# Fitting a nanobody to a PrtN family protein

How can a nanobody's loops cover hydrophobic side chains on a largely helical surface without burying the neighboring charges unpaired? That is the problem posed by this site on a pyocin activator PrtN family protein from Roseobacteraceae. Every structure and binding effect described here is a computational prediction, not a measurement.

Target sequence: MQTIFMLMGRYDARVMVPLEAVRQDFFPELSLNLLKTKTDSGEIPLVVTRLGSSQKSGRMVHVKDLADFLDEQVKKARTEARRKAA

Starting nanobody: QVQLAESGGGLVQPGGSLRLSCSASGGGAIFITMGWYRQAPGKQRELVASILLFLDSGTNYADSVKGRFTISRDNVEKRVYLEMNNLKPEDTAVYYCNAQGIRTDYWGQGTQVTVSS

In silico complex, binder last:
């Protein structure tokens, strides 16, 4: 099963999802503000888009960008499991 | 807050079997993997088995347990099992459940497995 299909099922086929929904699912240990900071800085290499020009405009994540990010984390996780053991 | 609970450890004779279980609770977090690590006294912690939760099943086993141990998952719940067959004295250790999130690993408190005559 491809990552994009899993995400479409979880987010009701939405193309853009709120960053808070992504936070709840994948970054429950971070506050929303901290996740904003880390994605803005590139520490977390997840692409985040603002819809609109105001500071009140919500931060959104395109499902394709989320899928790409998650696929990279799966690659890292396989490597890290061996490192944690060694 | 994510919490892991292990069960199924104990004392068993060589050649015997045990089934470990681990469940995750405390949120809607999605894990990339779950699995089992073990640590014997005076030794480093080592991977025993891991399984992908995120997509299709993918498994990884330490060479020392291949063919004897089987990891599986409950697709509906965040729960994994370790079936341990043909147990040997060198399998004696504390077994820790691990769940790997995007940035943070979660660990259980450990369950003792002792294989002795």

Numbering runs sequentially along each chain and follows no antibody scheme. The starting nanobody, which has no reliable modelled position on the target, is the current lead at the outset.

## F54V and D56V

Q: What happens when valines replace an aromatic and an acidic residue in CDR2?

A: The design comes out behind in the prediction, and the start is retained. Neither version docks convincingly, so contacts cannot explain the difference.

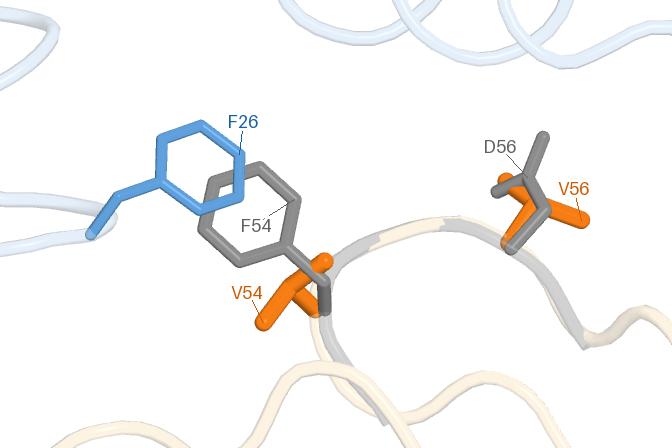
F54V and D56V near target Phe26, with the old binder laid onto the new pose (old side chains gray, new ones orange, target residues blue). These views use one predicted model apiece and draw its polar contacts as dashes; a bond that most other predictions lack is treated as absent in the text.

## D56G and R103K

Q: How do glycine in CDR2 and lysine in CDR3 fare together?

A: By the model, this design is less likely to bind, and it is dropped. It removes a negative charge and exchanges one positive group for another, but its placement remains too uncertain to interpret.

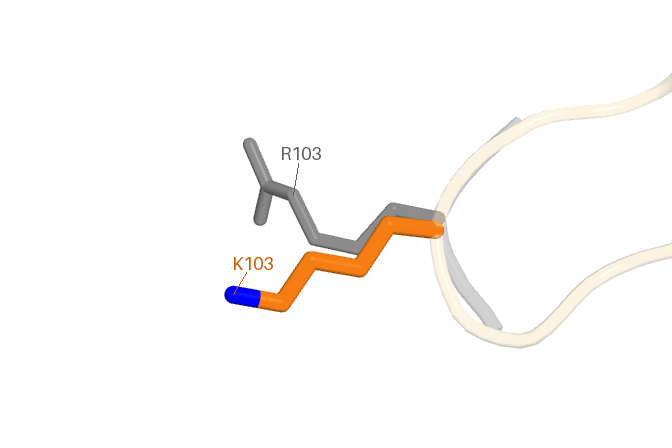
R103K, with the old binder laid onto the new pose and no target residue near enough to draw.

## Q100L and T104E

Q: What follows from giving CDR3 a leucine and a glutamate?

A: The pair falls behind in the prediction, leaving the start as the current lead. The loop gains a hydrophobic group and an acid, but there is still no dependable interface to examine.

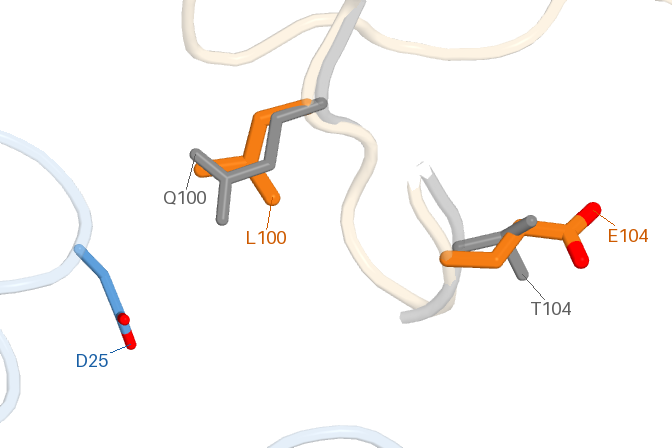
Q100L and T104E near target Asp25, with the old binder laid onto the new pose.

## I30F and I32L

Q: What if two CDR1 isoleucines become phenylalanine and leucine?

A: This design is more likely to bind, by the model, and becomes the current lead. A credible pose now appears. Binder Phe30 lies against target Phe26 and Leu70, and its backbone hydrogen-bonds to that of target Asp25. Binder Leu32 rests along the target helix at Gln73, Val74 and Ala77. Matching nonpolar surfaces plausibly anchors the loop, though neither replacement can be credited alone.

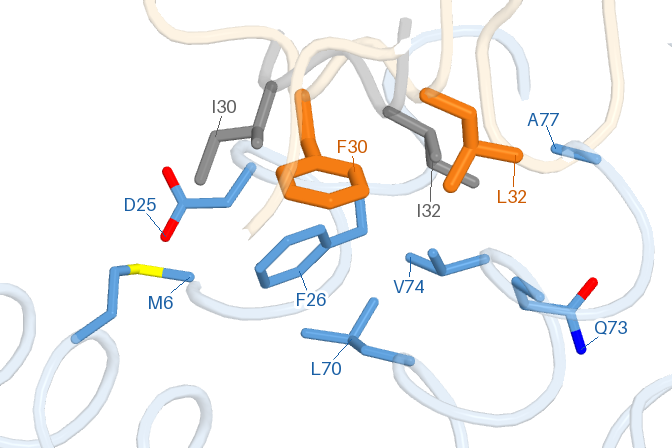
I30F and I32L with target Asp25, Phe26, Leu70, Gln73, Val74 and Ala77.

## F30K

Q: How does lysine compare with phenylalanine at CDR1 position 30?

A: It comes out far behind in the prediction, so binder Phe30 stays. The well-defined pose disappears, along with the contacts to target Asp25, Phe26 and Leu70. A flexible, charged side chain is probably a poor substitute for a ring on this hydrophobic patch.

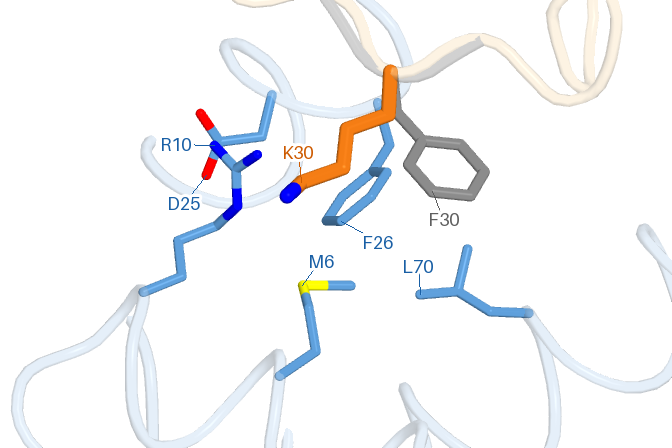
F30K laid onto the earlier pose, with target Met6, Arg10, Asp25, Phe26 and Leu70.

## G28N and Q100S

Q: What comes of asparagine in CDR1 and serine in CDR3?

A: The design moves ahead in the prediction, and both are carried forward. Binder Gly28 only grazes target Arg10 and Asp25, and Asn28 only grazes target Pro28. Binder Ser100 trades glutamine's faint contact with target Ala77 for a hydrogen bond to target Lys84, which framework Tyr37 now also meets. These gains may outweigh two losses: binder Phe30 leaves target Leu70, and binder Leu32 leaves target Ala77.

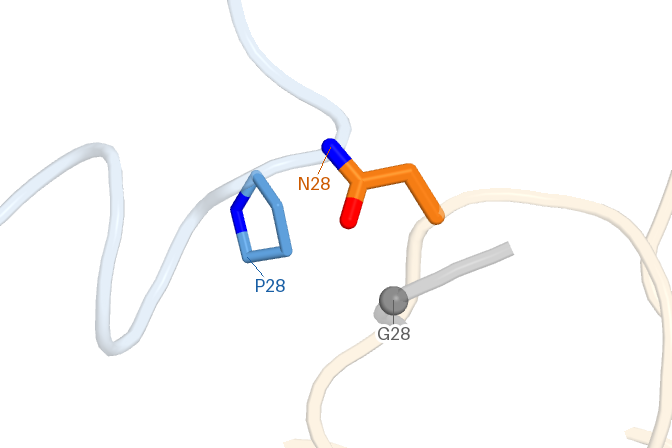
G28N near target Pro28, with the old binder laid onto the new pose.

## F30I and F54Y

Q: What if the phenylalanines in CDR1 and CDR2 become isoleucine and tyrosine?

A: The model makes binding far less likely, and both are rejected. In the current lead, binder Phe30 meets target Phe26, while binder Phe54 covers target Thr3, Met6, Leu70 and Val74. The variant has no trustworthy pose. Losing one ring or pushing a hydroxyl into a mostly nonpolar patch could be responsible.

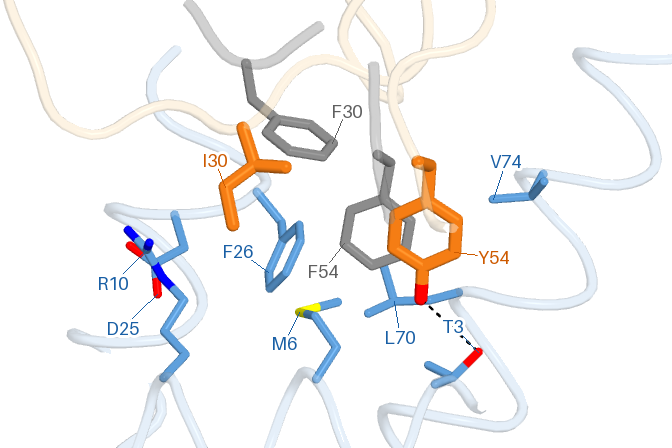
F54Y and F30I with target Thr3, Met6, Phe26, Leu70 and Val74.

## R103L and D105E

Q: How does CDR3 respond to leucine for arginine and a longer acid?

A: This pair comes out ahead in the prediction and joins the current lead. Binder Arg103 contacts target Phe27 and Ile44 and forms a salt bridge with target Glu43, but sits near the target's positive Lys38. Leucine keeps the Ile44 contact without that repulsion, which may explain the gain. Binder Glu105 loses aspartate's salt bridge to target Lys84. Elsewhere, binder Leu32 regains target Ala77, and binder Tyr37 leaves target Lys84.

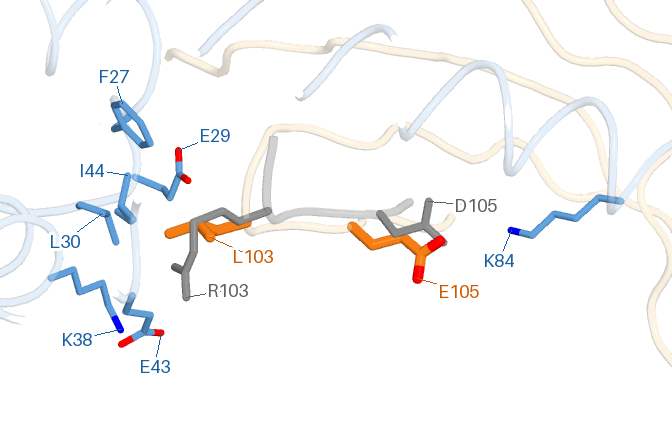
R103L and D105E with target Phe27, Lys38, Glu43, Ile44 and Lys84.

## A29V and F30Y

Q: What do valine and tyrosine do side by side in CDR1?

A: They put the design far behind in the prediction and are discarded. Binder Ala29 skims target Pro28 and binder Phe30 meets target Phe26, but the variant cannot be placed reliably. Either the added branching or the hydroxyl may disturb the loop's fit.

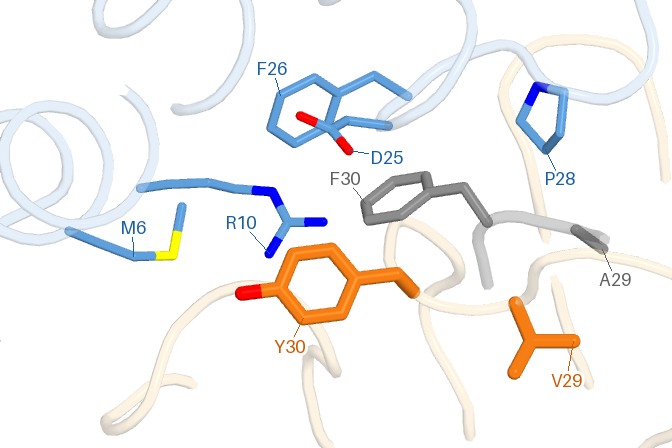
F30Y and A29V with target Met6, Arg10, Asp25, Phe26 and Pro28.

## I102L and T104K

Q: What is the effect of leucine and lysine in CDR3?

A: The prediction is about level, and the current lead stands. Binder Leu102 keeps isoleucine's contacts with target Phe27 and Gln73 and exchanges target Phe69 for Phe26 and Leu70. Binder Lys104 loses threonine's contact with target Glu29, despite their opposite charges. A gain and a loss may be cancelling.

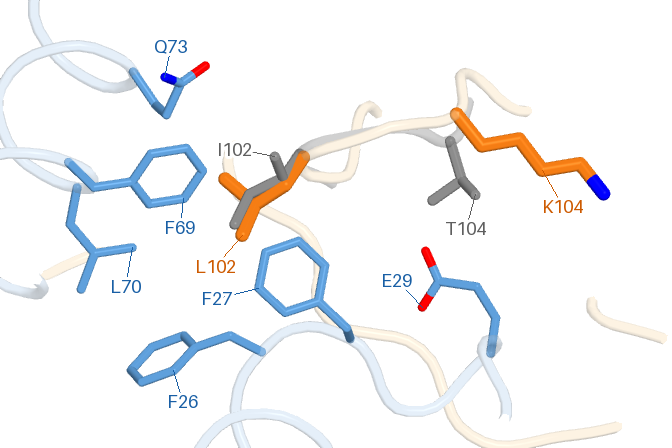
I102L and T104K with target Phe26, Phe27, Glu29, Phe69, Leu70 and Gln73.

## F30L and F54I

Q: How do aliphatic side chains compare with the CDR1 and CDR2 rings?

A: By the model, the design is much less likely to bind, so the rings remain. Binder Leu30 still meets target Phe26 and adds target Arg10 and Asp25, with a backbone hydrogen bond to the latter. Binder Ile54 keeps target Met6 and Val74 but loses Thr3 and Leu70, and binder Leu103 leaves target Ile44. Broad rings may fill this surface better.

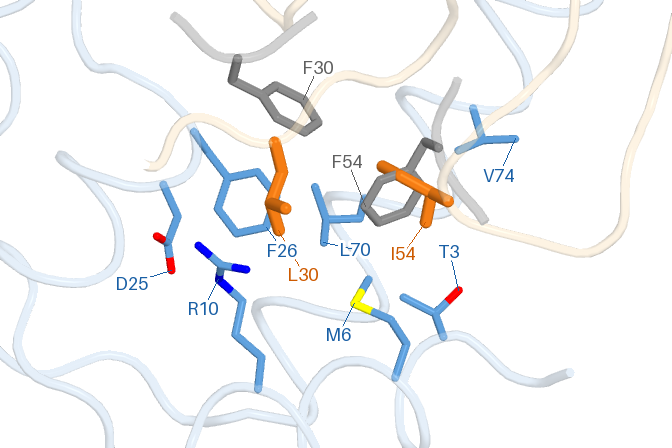
F54I and F30L with target Thr3, Met6, Arg10, Asp25, Phe26, Leu70 and Val74.

## N28K

Q: What does a positive charge do at CDR1 position 28?

A: The design is about as likely to bind, by the model, and binder Asn28 is kept. Both side chains lean on target Pro28, and lysine finds no acidic partner, which suggests its charge adds little.

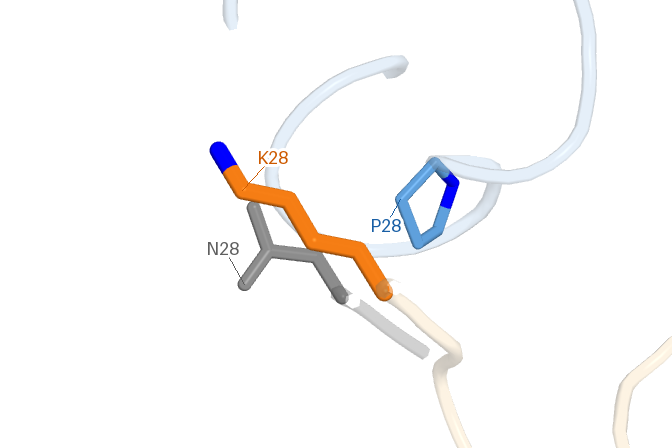
N28K beside target Pro28.

## D56M and T104H

Q: What happens with methionine in CDR2 and histidine in CDR3?

A: The design lands far behind in the prediction and is set aside. Binder Met56 settles against target Met1, which aspartate hardly reaches, and binder His104 preserves threonine's contact with target Glu29. These contacts do not explain the decline.

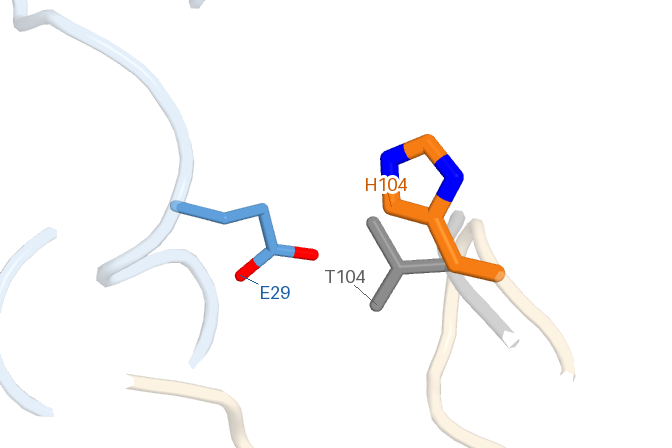
T104H beside target Glu29.

## L32I and I102Y

Q: How do isoleucine in CDR1 and tyrosine in CDR3 fare?

A: Binding becomes far less likely, by the model, and neither is adopted. Binder Leu32 sits against target Gln73 and Ala77, whereas isoleucine only brushes that helix. Binder Tyr102 retains target Phe27, Phe69 and Gln73 and reaches Ile44, which binder Leu103 loses. Looser CDR1 packing or crowding in CDR3 could be the cause.

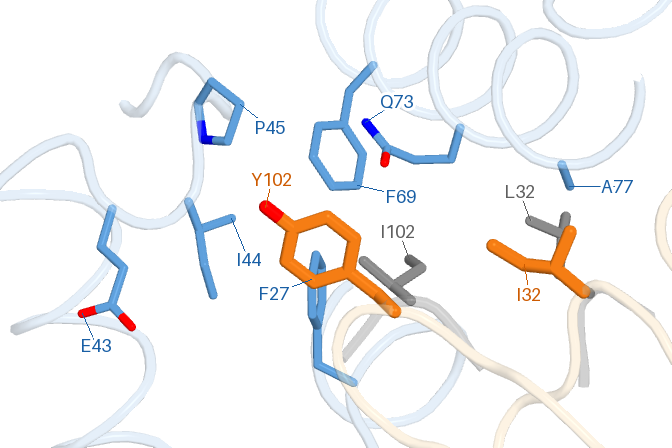
I102Y and L32I with target Phe27, Ile44, Phe69, Gln73 and Ala77.

## F54L

Q: What if leucine alone replaces the CDR2 phenylalanine?

A: The two come out roughly even in the prediction, and binder Phe54 stays. Leucine retains target Val74 but gives up Thr3, Met6 and Leu70, while binder Leu55 gains target Met1. This ring therefore seems dispensable, pointing to position 30 or isoleucine's shape as the trouble with F30L and F54I.

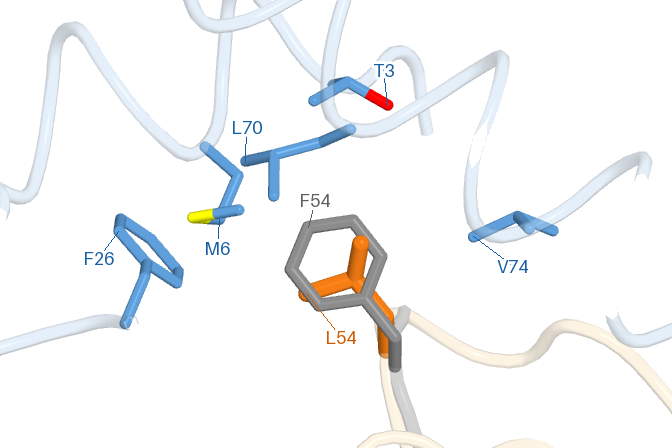
F54L with target Thr3, Met6, Phe26, Leu70 and Val74.

## N28Y and L55V

Q: What follows from tyrosine in CDR1 and valine in CDR2?

A: The prediction places this design far behind, so the current lead holds. Binder Tyr28 loses asparagine's contact with target Pro28. Binder Leu55 covers target Thr3 and Met6, but the shorter valine merely grazes target Met1. Either loss could matter.

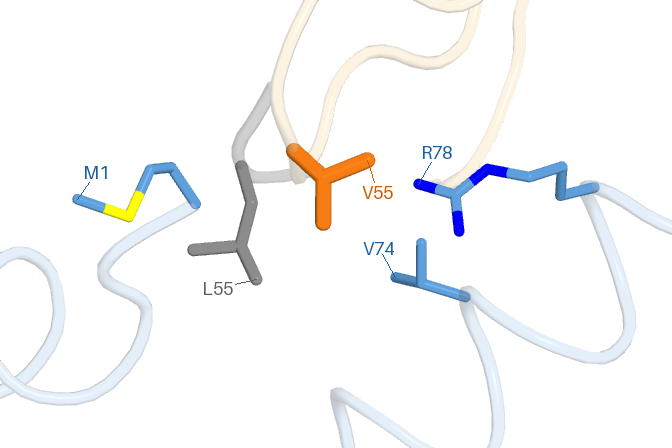
L55V with target Met1, Val74 and Arg78, the old binder laid onto the new pose.

## I102L

Q: How does leucine at CDR3 position 102 fare by itself?

A: It comes out ahead in the prediction and is kept. Binder Leu102 exchanges target Phe69 for Phe26 while holding Phe27 and Gln73. Binder Leu103 gains target Phe27, and binder Thr104 now hydrogen-bonds to target Glu29. Moving the side chain's branch outward appears to seat the loop better, suggesting that T104K masks this benefit in the earlier pair.

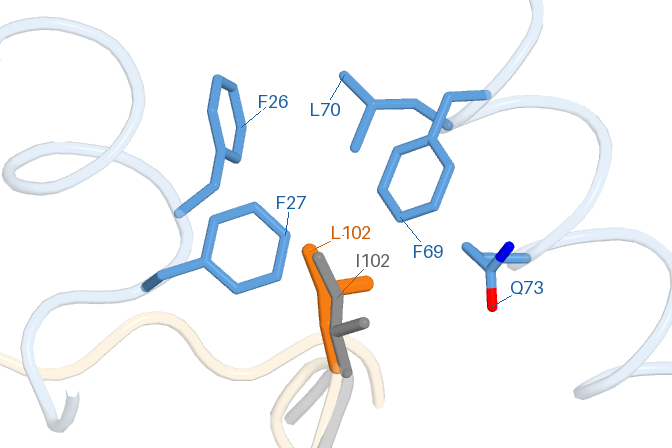
I102L with target Phe26, Phe27, Phe69, Leu70 and Gln73.

## What this target wants from a binder

The best design carries G28N, I30F, I32L, Q100S, I102L, R103L and D105E. It finishes far ahead of the start in the prediction, with a confidently modelled interface.

Final sequence: QVQLAESGGGLVQPGGSLRLSCSASGGNAFFLTMGWYRQAPGKQRELVASILLFLDSGTNYADSVKGRFTISRDNVEKRVYLEMNNLKPEDTAVYYCNASGLLTEYWGQGTQVTVSS

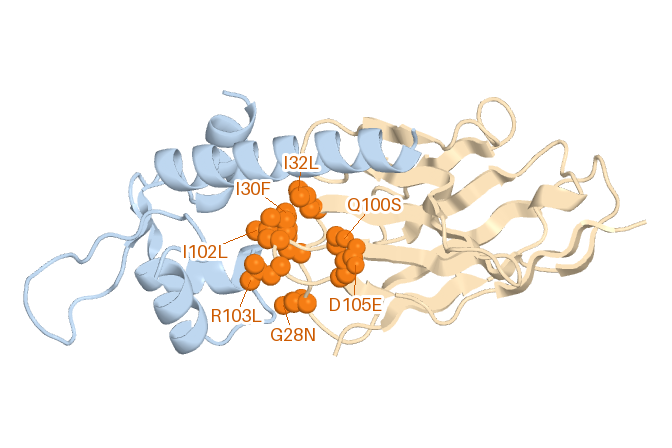
The final complex, with the target pale blue, the binder pale orange and side chains that differ from the start as orange spheres.

The predictions favor hydrophobic contacts from all three loops. In CDR1, they favor Phe30 against target Phe26 and Leu32 against target Gln73. In CDR2, Phe54 and Leu55 together cover target Thr3, Met6, Leu70 and Val74, and leucine is tolerated at 54. In CDR3, Leu102 and Leu103 share the target surface formed by Phe26, Phe27, Leu30, Ile44 and Gln73.

The target's charges are met by neutral hydroxyls: binder Thr104 hydrogen-bonds to target Glu29, and framework Tyr37 to target Lys84. Framework Leu47 also rests on target Lys84 and Ala85, and framework Asn60 on target Ala81. Binder position 28 accepts asparagine or lysine.

Above all, the predictions disfavor replacing binder Phe30, although only lysine is tested there alone. They also caution against binder Ile32, Tyr54, Ile54, Val55, Tyr102 and larger side chains at 104, with less certainty because each comes paired with another replacement.